Mutations at the interface between a minibinder and a bacterial phosphatase

The binder covers a surface made mostly of loops, where an exposed patch of valine, leucine and phenylalanine lies beside a cluster of polar and charged side chains. This surface belongs to a phosphotyrosine protein phosphatase I domain-containing protein from the Terrabacteria group. All structures here are models, and all effects on binding are computed from them rather than measured.

Target sequence: MSKFQKVIFVCTGNTCRSPMAEVLFKSLQSDNSIQVLSRGLVVLFPEPSNPKAETVLKSHNLILENHTATPLMAEDIDDATLILAMTQSQKNNIIEDFGHPENVFTLKGFVGEEGDVTDPYGGDLIDYENCFAQLARLVKKTVIKINELD

Starting binder, 93 residues: MKVERFEKSAKLKIKSGEYRLDVEISSEDGKLSFEIILYDKDGNILFSEKGETEEEIKILSPEFYDVPEEMREIIGSIREQYSFYYPRFIRRQ

A model of the two together, with the target as the first chain:
């Protein structure tokens, strides 16, 4: 039985990094036993995902079905929820606003690496592809680690 | 960091670390505009920006790149979200 029943990927706007991580996790999880979501910390409008992020996902035969940018809310989180932020600053803000410090990690920190997954915004399609490749590597390690915690 | 549903205007106060970001988004005379002001812990303004047109939203001032990295990401995300919303708002006028 998995320690976590739900995984939430968090970035600032929920338009690129966290939706890509969500789709990647779904694609790598063999039995769908863990619910996966993505959320944002600063969401002004219920917008779709970033078009460059959608283009990159599509080129890897992945799609975000009906994604709408959604803020992280207290009701999303319980003791069986793993929260994976893209940056240390996001991790700190989540703990301050919502608590649950034992369940909040940066994506890199969760898999034993240092640093942040930086926002590709303002870049071209190549910057988004590089972000996707980084997320694909990290999310694969995440799935493996979660399976080891069983 | 909550965002109110936008109808005519919205004011948000966003805190991250020792920084504070005030964001105002307003609709007036068929125009959608925003203003962003970043403060340090002592209340000094580190960065400010306002825009009323799609072209103004796309222009980054050189001072933006002197903003602390974590705040650049937040401000950048706000700009992205505003730029996605602006064309839809104008078409509804």
């Amino acid at each position: 039985m998995s320690k976590f029943q739900k995984v939430i990927f968090v970035c600032t706007g929920n338009t690129c990094r966290s939706p890509m991580a969500e789709v990647l996790f779904k694609s790598l999880q063999s039995d769908n036993s863990i619910q996966v979501l993505s959320r944002g910390l600063v969401v002004l409008f219920p917008e779709p995902s970033n078009p460059k992020a959608e283009t990159v996902l599509k080129s890897h035969n992945l799609i975000l079905e009906n994604h709408t940018a959604t803020p992280l809310m207290a009701e999303d989180i319980d003791d069986a929820t793993l929260i994976l932020a893209m940056t240390q600053s996001q991790k700190n803000n989540i703990i301050e606003d919502f608590g649950h410090p034992e369940n909040v990690f940066t994506l890199k920190g969760f898999v034993g690496e240092e640093g942040d997954v930086t926002d590709p915004y303002g870049g071209d399609l190549i910057d988004y592809e590089n972000c996707f490749a980084q997320l694909a590597r990290l999310v694969k390690k995440t799935v493996i680690k979660i399976n080891e915690l069983d | 960091m909550k965002v109110e549903r936008f109808e005519k205007s919205a004011k948000l106060k966003i805190k991250s670390g020792e920084y504070r970001l005030d964001v105002e988004i307003s609709s007036e005379d068929g125009k959608l505009s925003f203003e962003i002001i970043l403060y340090d812990k002592d209340g000094n303004i580190l960065f400010s920006e306002k825009g009323e047109t799609e072209e103004e939203i796309k222009i980054l001032s050189p001072e933006f790149y002197d903003v602390p990295e974590e705040m650049r990401e937040i401000i950048g995300s706000i700009r992205e979200q505003y730029s996605f919303y602006y064309p839809r708002f104008i078409r509804r006028q």

The binder's third helix supplies much of the interface, with I78, Q81 and Y85 on the hydrophobic patch and E73, E80 and R88 meeting polar partners. Its first two strands also cover the patch. Each round mutates the best design so far, called the template.

Round 1 applies E73D/Y85E, and contact with the target should weaken sharply. In the template, E73 forms a salt bridge with target R17 and hydrogen bonds with target T12 and Q90, while Y85 rests on target F45. The variant cannot be placed reliably, so its contacts cannot explain the loss.

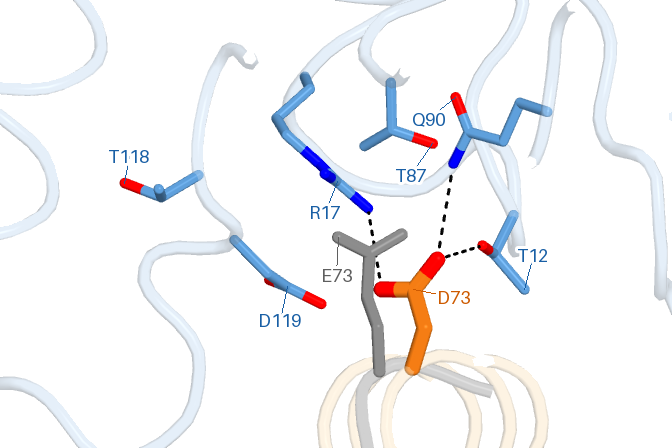
E73D near target T12, R17 and D119, with the old side chain gray, the new one orange and target residues blue. Dashes in these pictures mark polar contacts in a single prediction; the discussion ignores those that don't recur across predictions.

In round 2, the F6G/I14L/I74Q variant is predicted to bind far worse. F6 originally lies against target F45 and I14 against target V42, while I74 grazes target T12 and V42. No dependable binding mode emerges. Removing a ring and making position 74 polar may strip hydrophobic cover from the patch or unsettle the fold.

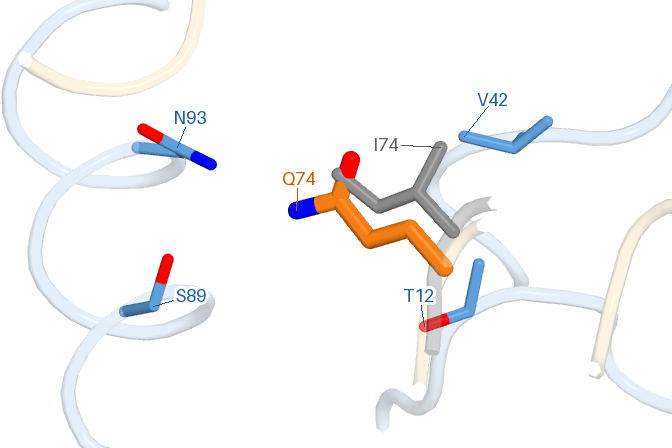
I74Q beside target T12, V42, S89 and N93.

Once round 3 introduces L12W/D66N/E73D, the design is expected to bind more tightly, and it becomes the template. W12 keeps the contact with target L44 and offers a broader surface, a possible source of the gain. The shorter D73 retains target T12 and R17 but loses the bond to target Q90. Position 66 has no steady contact either way, and no mutation can be credited alone.

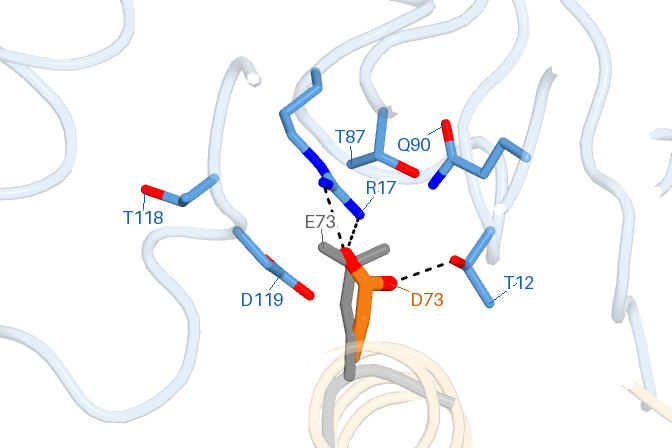
E73D with target T12, R17, Q90 and D119.

For W12V/Q81L in round 4, predicted affinity is far lower than the template's. Both original residues touch target L44, and Q81 also hydrogen bonds to the backbone of target V42 and L44. A leucine side chain cannot make those bonds and valine offers less surface, which may be why the variant finds no convincing position.

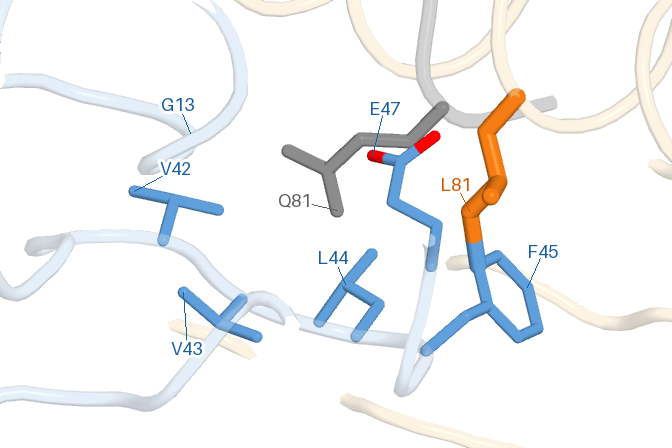
Q81L beside target V42, V43, L44 and F45.

When round 5 applies M1L/E70I/E80H, binding should weaken greatly. The template sets M1 on target V42 and E70 on target S89, while E80 hydrogen bonds to target T15 and N50 and leans on target Y121. Histidine may be unable to bridge those partners as a carboxylate does, but the new complex is too uncertain to tell.

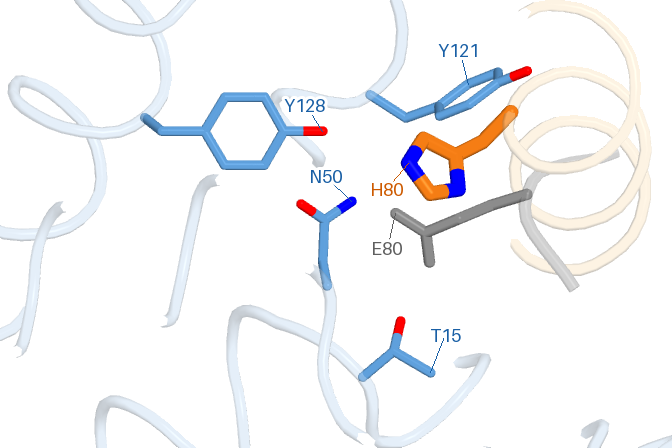
E80H, overlaid on the earlier pose, with target T15, N50 and Y121.

The W12Y/R79I variant of round 6 is predicted to bind about equally well, and the template stays. Y12 meets target L44 as tryptophan does, suggesting that either ring serves, and position 79 only brushes target Y121 before and after. Elsewhere, gains and losses appear to balance: Y82 picks up target L44 and F45, for example, while I25 leaves target F45.

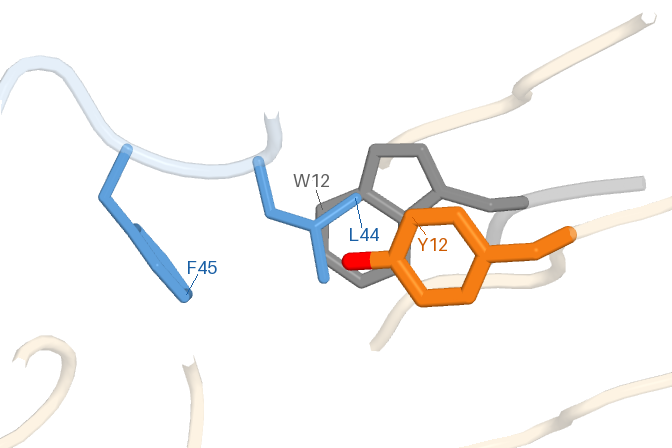
W12Y next to target L44 and F45.

With M1V/I14R/Y85D in round 7, the design becomes a much weaker binder in the model. Positions 1 and 14 both release target V42, and R14 instead bonds to target N93 and pairs with target D97. D85 gives up target F45, and the binder shifts, moving W12 from target L44 to V42. The new polar contacts apparently cannot repay the disturbed hydrophobic packing.

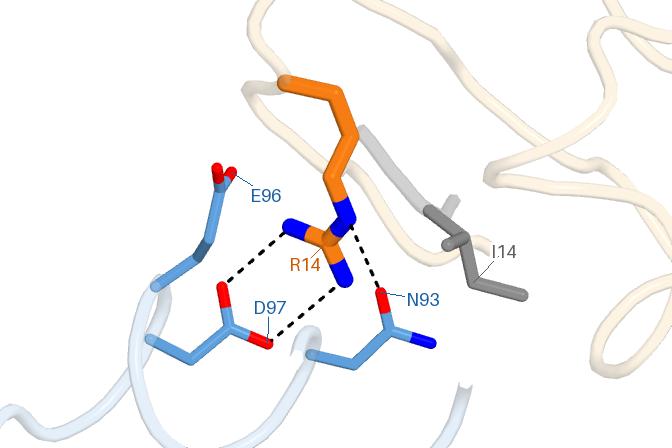
I14R near target N93, E96 and D97, with the old binder overlaid on the new pose.

For I74A/F84S/Y85W in round 8, computed affinity is far lower. In the template, F84 spreads across target E47, N50 and P51, Y85 meets target F45, and I74 makes only glancing contact. The variant's placement is unresolved. Serine plausibly forfeits the fit of a ring against proline, though the smaller A74 or bulkier W85 could also matter.

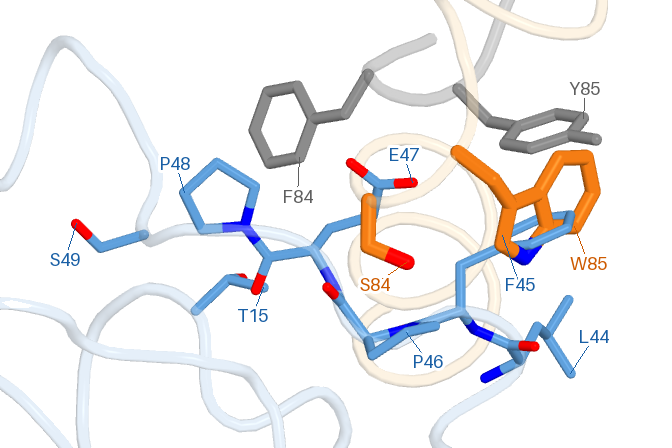
F84S/Y85W, overlaid on the earlier pose, with target F45, E47 and P48.

Round 9 applies I57L/Y85E/R88K, and contact with the target should strengthen, so all three carry forward. E85 still lies against target F45 and now touches target E47, despite their like charges. K88 preserves the salt bridge to that glutamate and may temper the repulsion, while position 57 stays off the interface. D73 and E85 are the pair from round 1, so their effect seems to depend on the surrounding sequence.

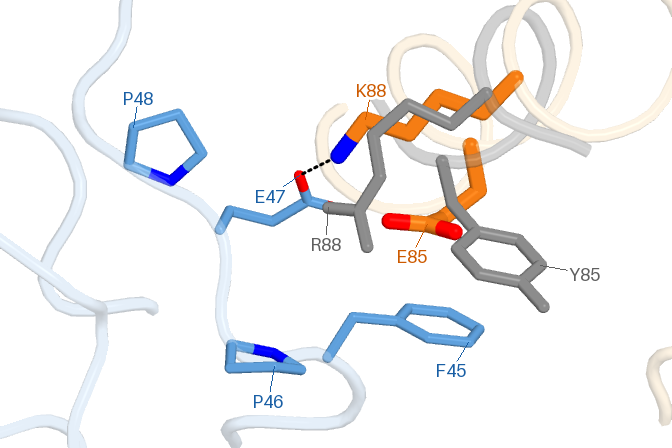
Y85E/R88K alongside target F45, P46, E47 and P48.

In round 10, the L57R/D73L/E85D variant is expected to bind far worse. Leucine cannot reproduce the bonds from D73 to target T12 and R17, and aspartate at 85 has less reach toward target F45. R57 adds charge at a position with no steady target contact. Any of these might contribute, as the model settles on no trustworthy arrangement.

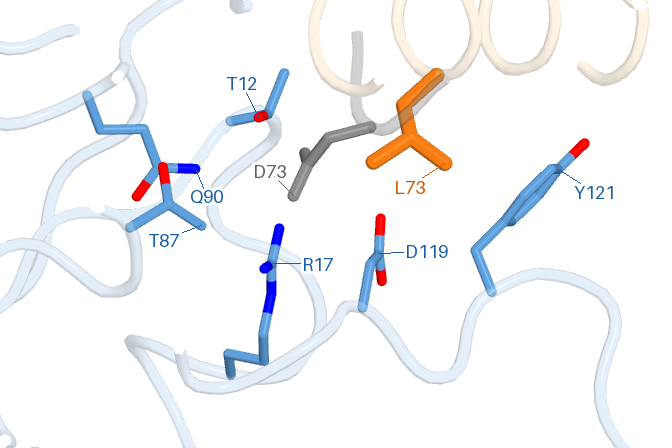
D73L with target T12, R17, D119 and Y121.

Once round 11 introduces S16N/D73E/E85Y, predicted binding becomes much weaker. N16 loses the serine's hydrogen bond to target N93. E73 touches target D119 without bonding to target T12 or R17, and Y85 stays on target F45. Because E73 does make those bonds in the starting design, its length alone is unlikely to explain their loss.

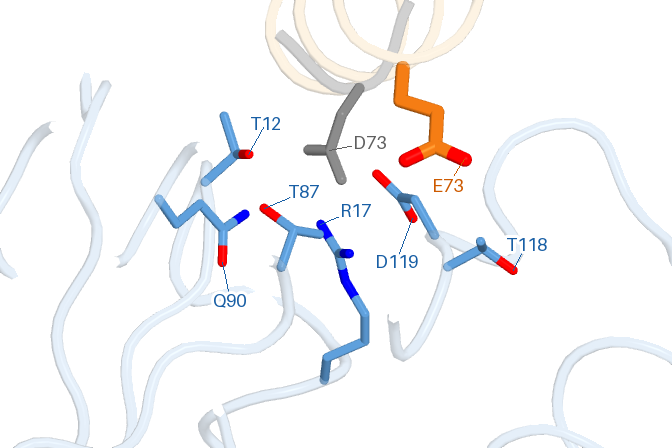
D73E near target T12, R17 and D119.

For I74V/Q81D in round 12, modelled affinity is far below the template's. Valine trims a residue in light contact with target T12 and V42. Aspartate is shorter than Q81 and lacks its amide donor, so it probably cannot keep the bonds to the backbone of target V42 and L44. There is no reliable complex to confirm this.

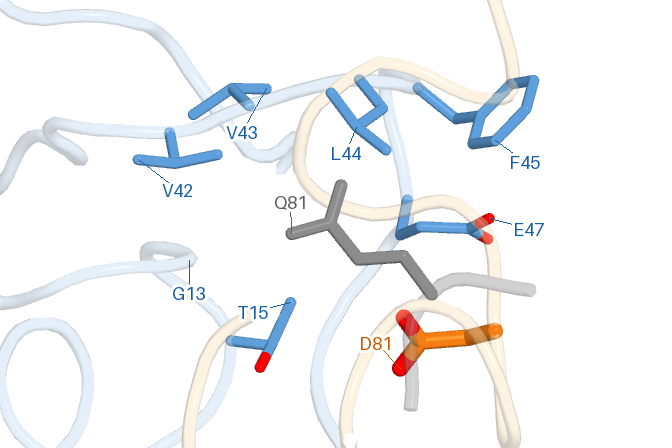
Q81D, overlaid on the earlier pose, with target G13, V42 and L44.

When round 13 applies E80I/Q81W/F84I, the interaction should weaken greatly. I80 trades hydrogen bonds with target T15 and N50 for packing against target F45 and E47. W81 leaves the target backbone for F45, and I84 merely skims target P48 in place of the former ring's broad contact. The binder shifts, suggesting that the lost hydrogen bonds help set the helix's position.

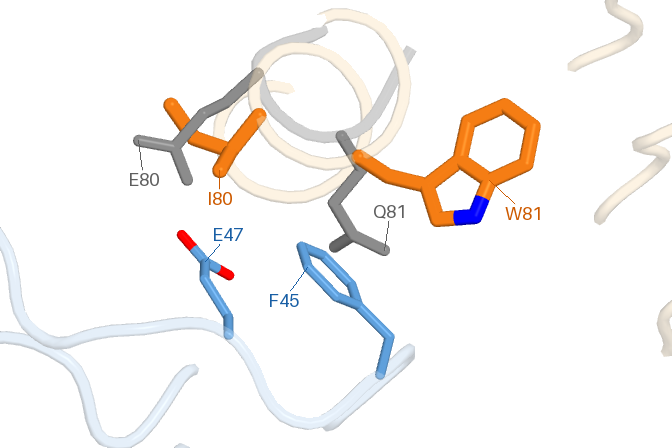
E80I/Q81W near target F45 and E47, with the old binder overlaid on the new pose.

The Q81W/F84K variant of round 14 is predicted to bind far worse. A bulky ring replaces the glutamine bonded to the target backbone, and a flexible, charged chain replaces the ring on target E47, N50 and P51. Both plausibly spoil a close fit, although the variant's own contacts remain undetermined.

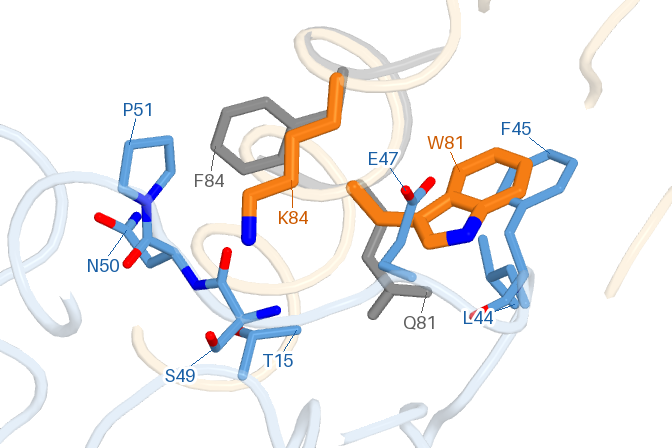
Q81W/F84K, overlaid on the earlier pose, with target L44, E47, N50 and P51.

With W12I/I74L in round 15, the design is expected to become a much weaker binder. W12 spans target L44 and F45 in this template, and isoleucine may cover them poorly. I74 only grazes the target, but its shape could matter to packing within the binder. The variant has no well-defined placement, and the two effects cannot be separated.

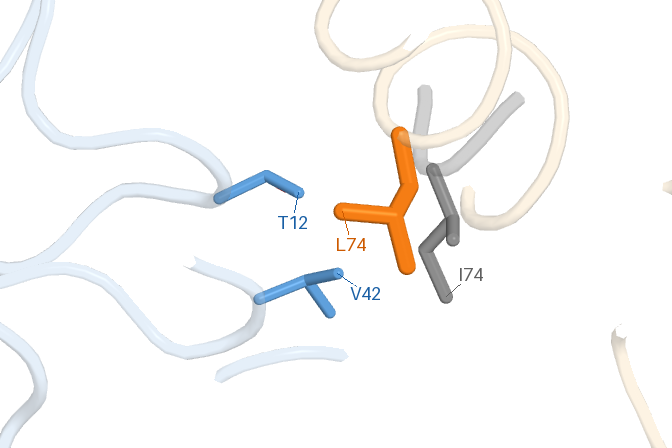
I74L, overlaid on the earlier pose, with target T12 and V42.

For S9G/D42N in round 16, predicted affinity is higher, and both mutations are kept. Neither binder position touches the target steadily before or after. M1 exchanges target L41 for L44, but the contacts do not clearly explain the gain.

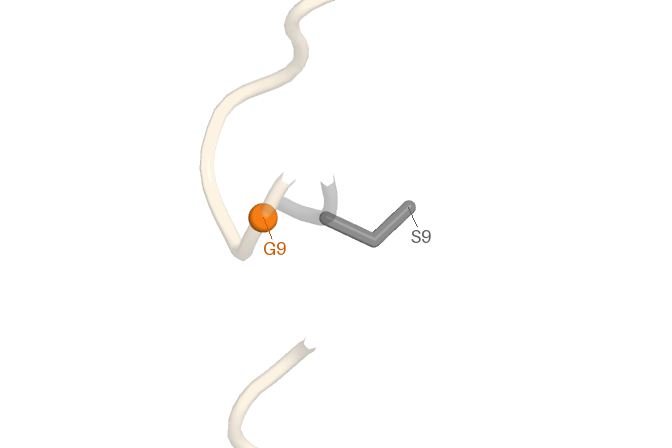
S9G, with no target residue close enough to be drawn.

The best design is the round 16 variant, which carries S9G/L12W/D42N/I57L/D66N/E73D/Y85E/R88K and is predicted to bind far better than the start, through a confidently modelled interface.

Final sequence: MKVERFEKGAKWKIKSGEYRLDVEISSEDGKLSFEIILYDKNGNILFSEKGETEEELKILSPEFYNVPEEMRDIIGSIREQYSFEYPKFIRRQ

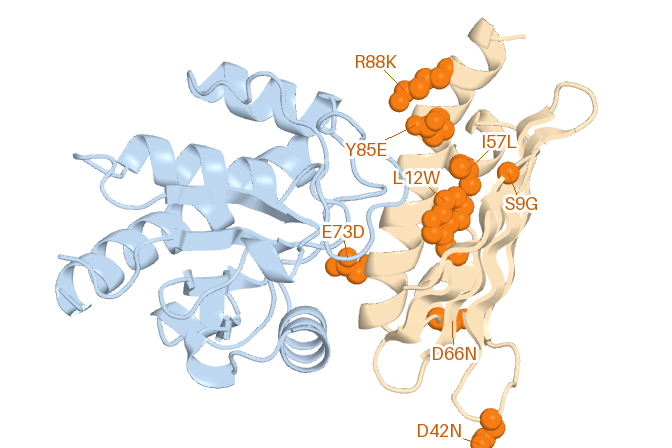
The final complex, with the target pale blue, the binder pale orange and side chains that differ from the start as orange spheres.

The predictions favor a binder that covers target V42, L44 and F45 with nonpolar side chains: tryptophan or tyrosine at 12, supported by M1, I14, I25 and I78. Around this patch they favor precise polar pairing, with D73 on target T12 and R17, E80 on target T15 and N50, the Q81 amide on the backbone of target V42 and L44, and the small S16 on target N93. Further along the helix, they favor a ring at 84 against target P51, enough length at 85 to reach target F45, and a positive charge at 88 for target E47.

They disfavor variants that replace the polar residues at 73, 80 or 81 with hydrophobic ones, put aspartate at 81 or 85, remove the ring at 84, place a charge at 14, or use valine or isoleucine at 12. Every replacement of I74 also accompanies a large predicted loss, despite its slight contact. Since all these mutations occur in combinations, each single-position preference remains an inference.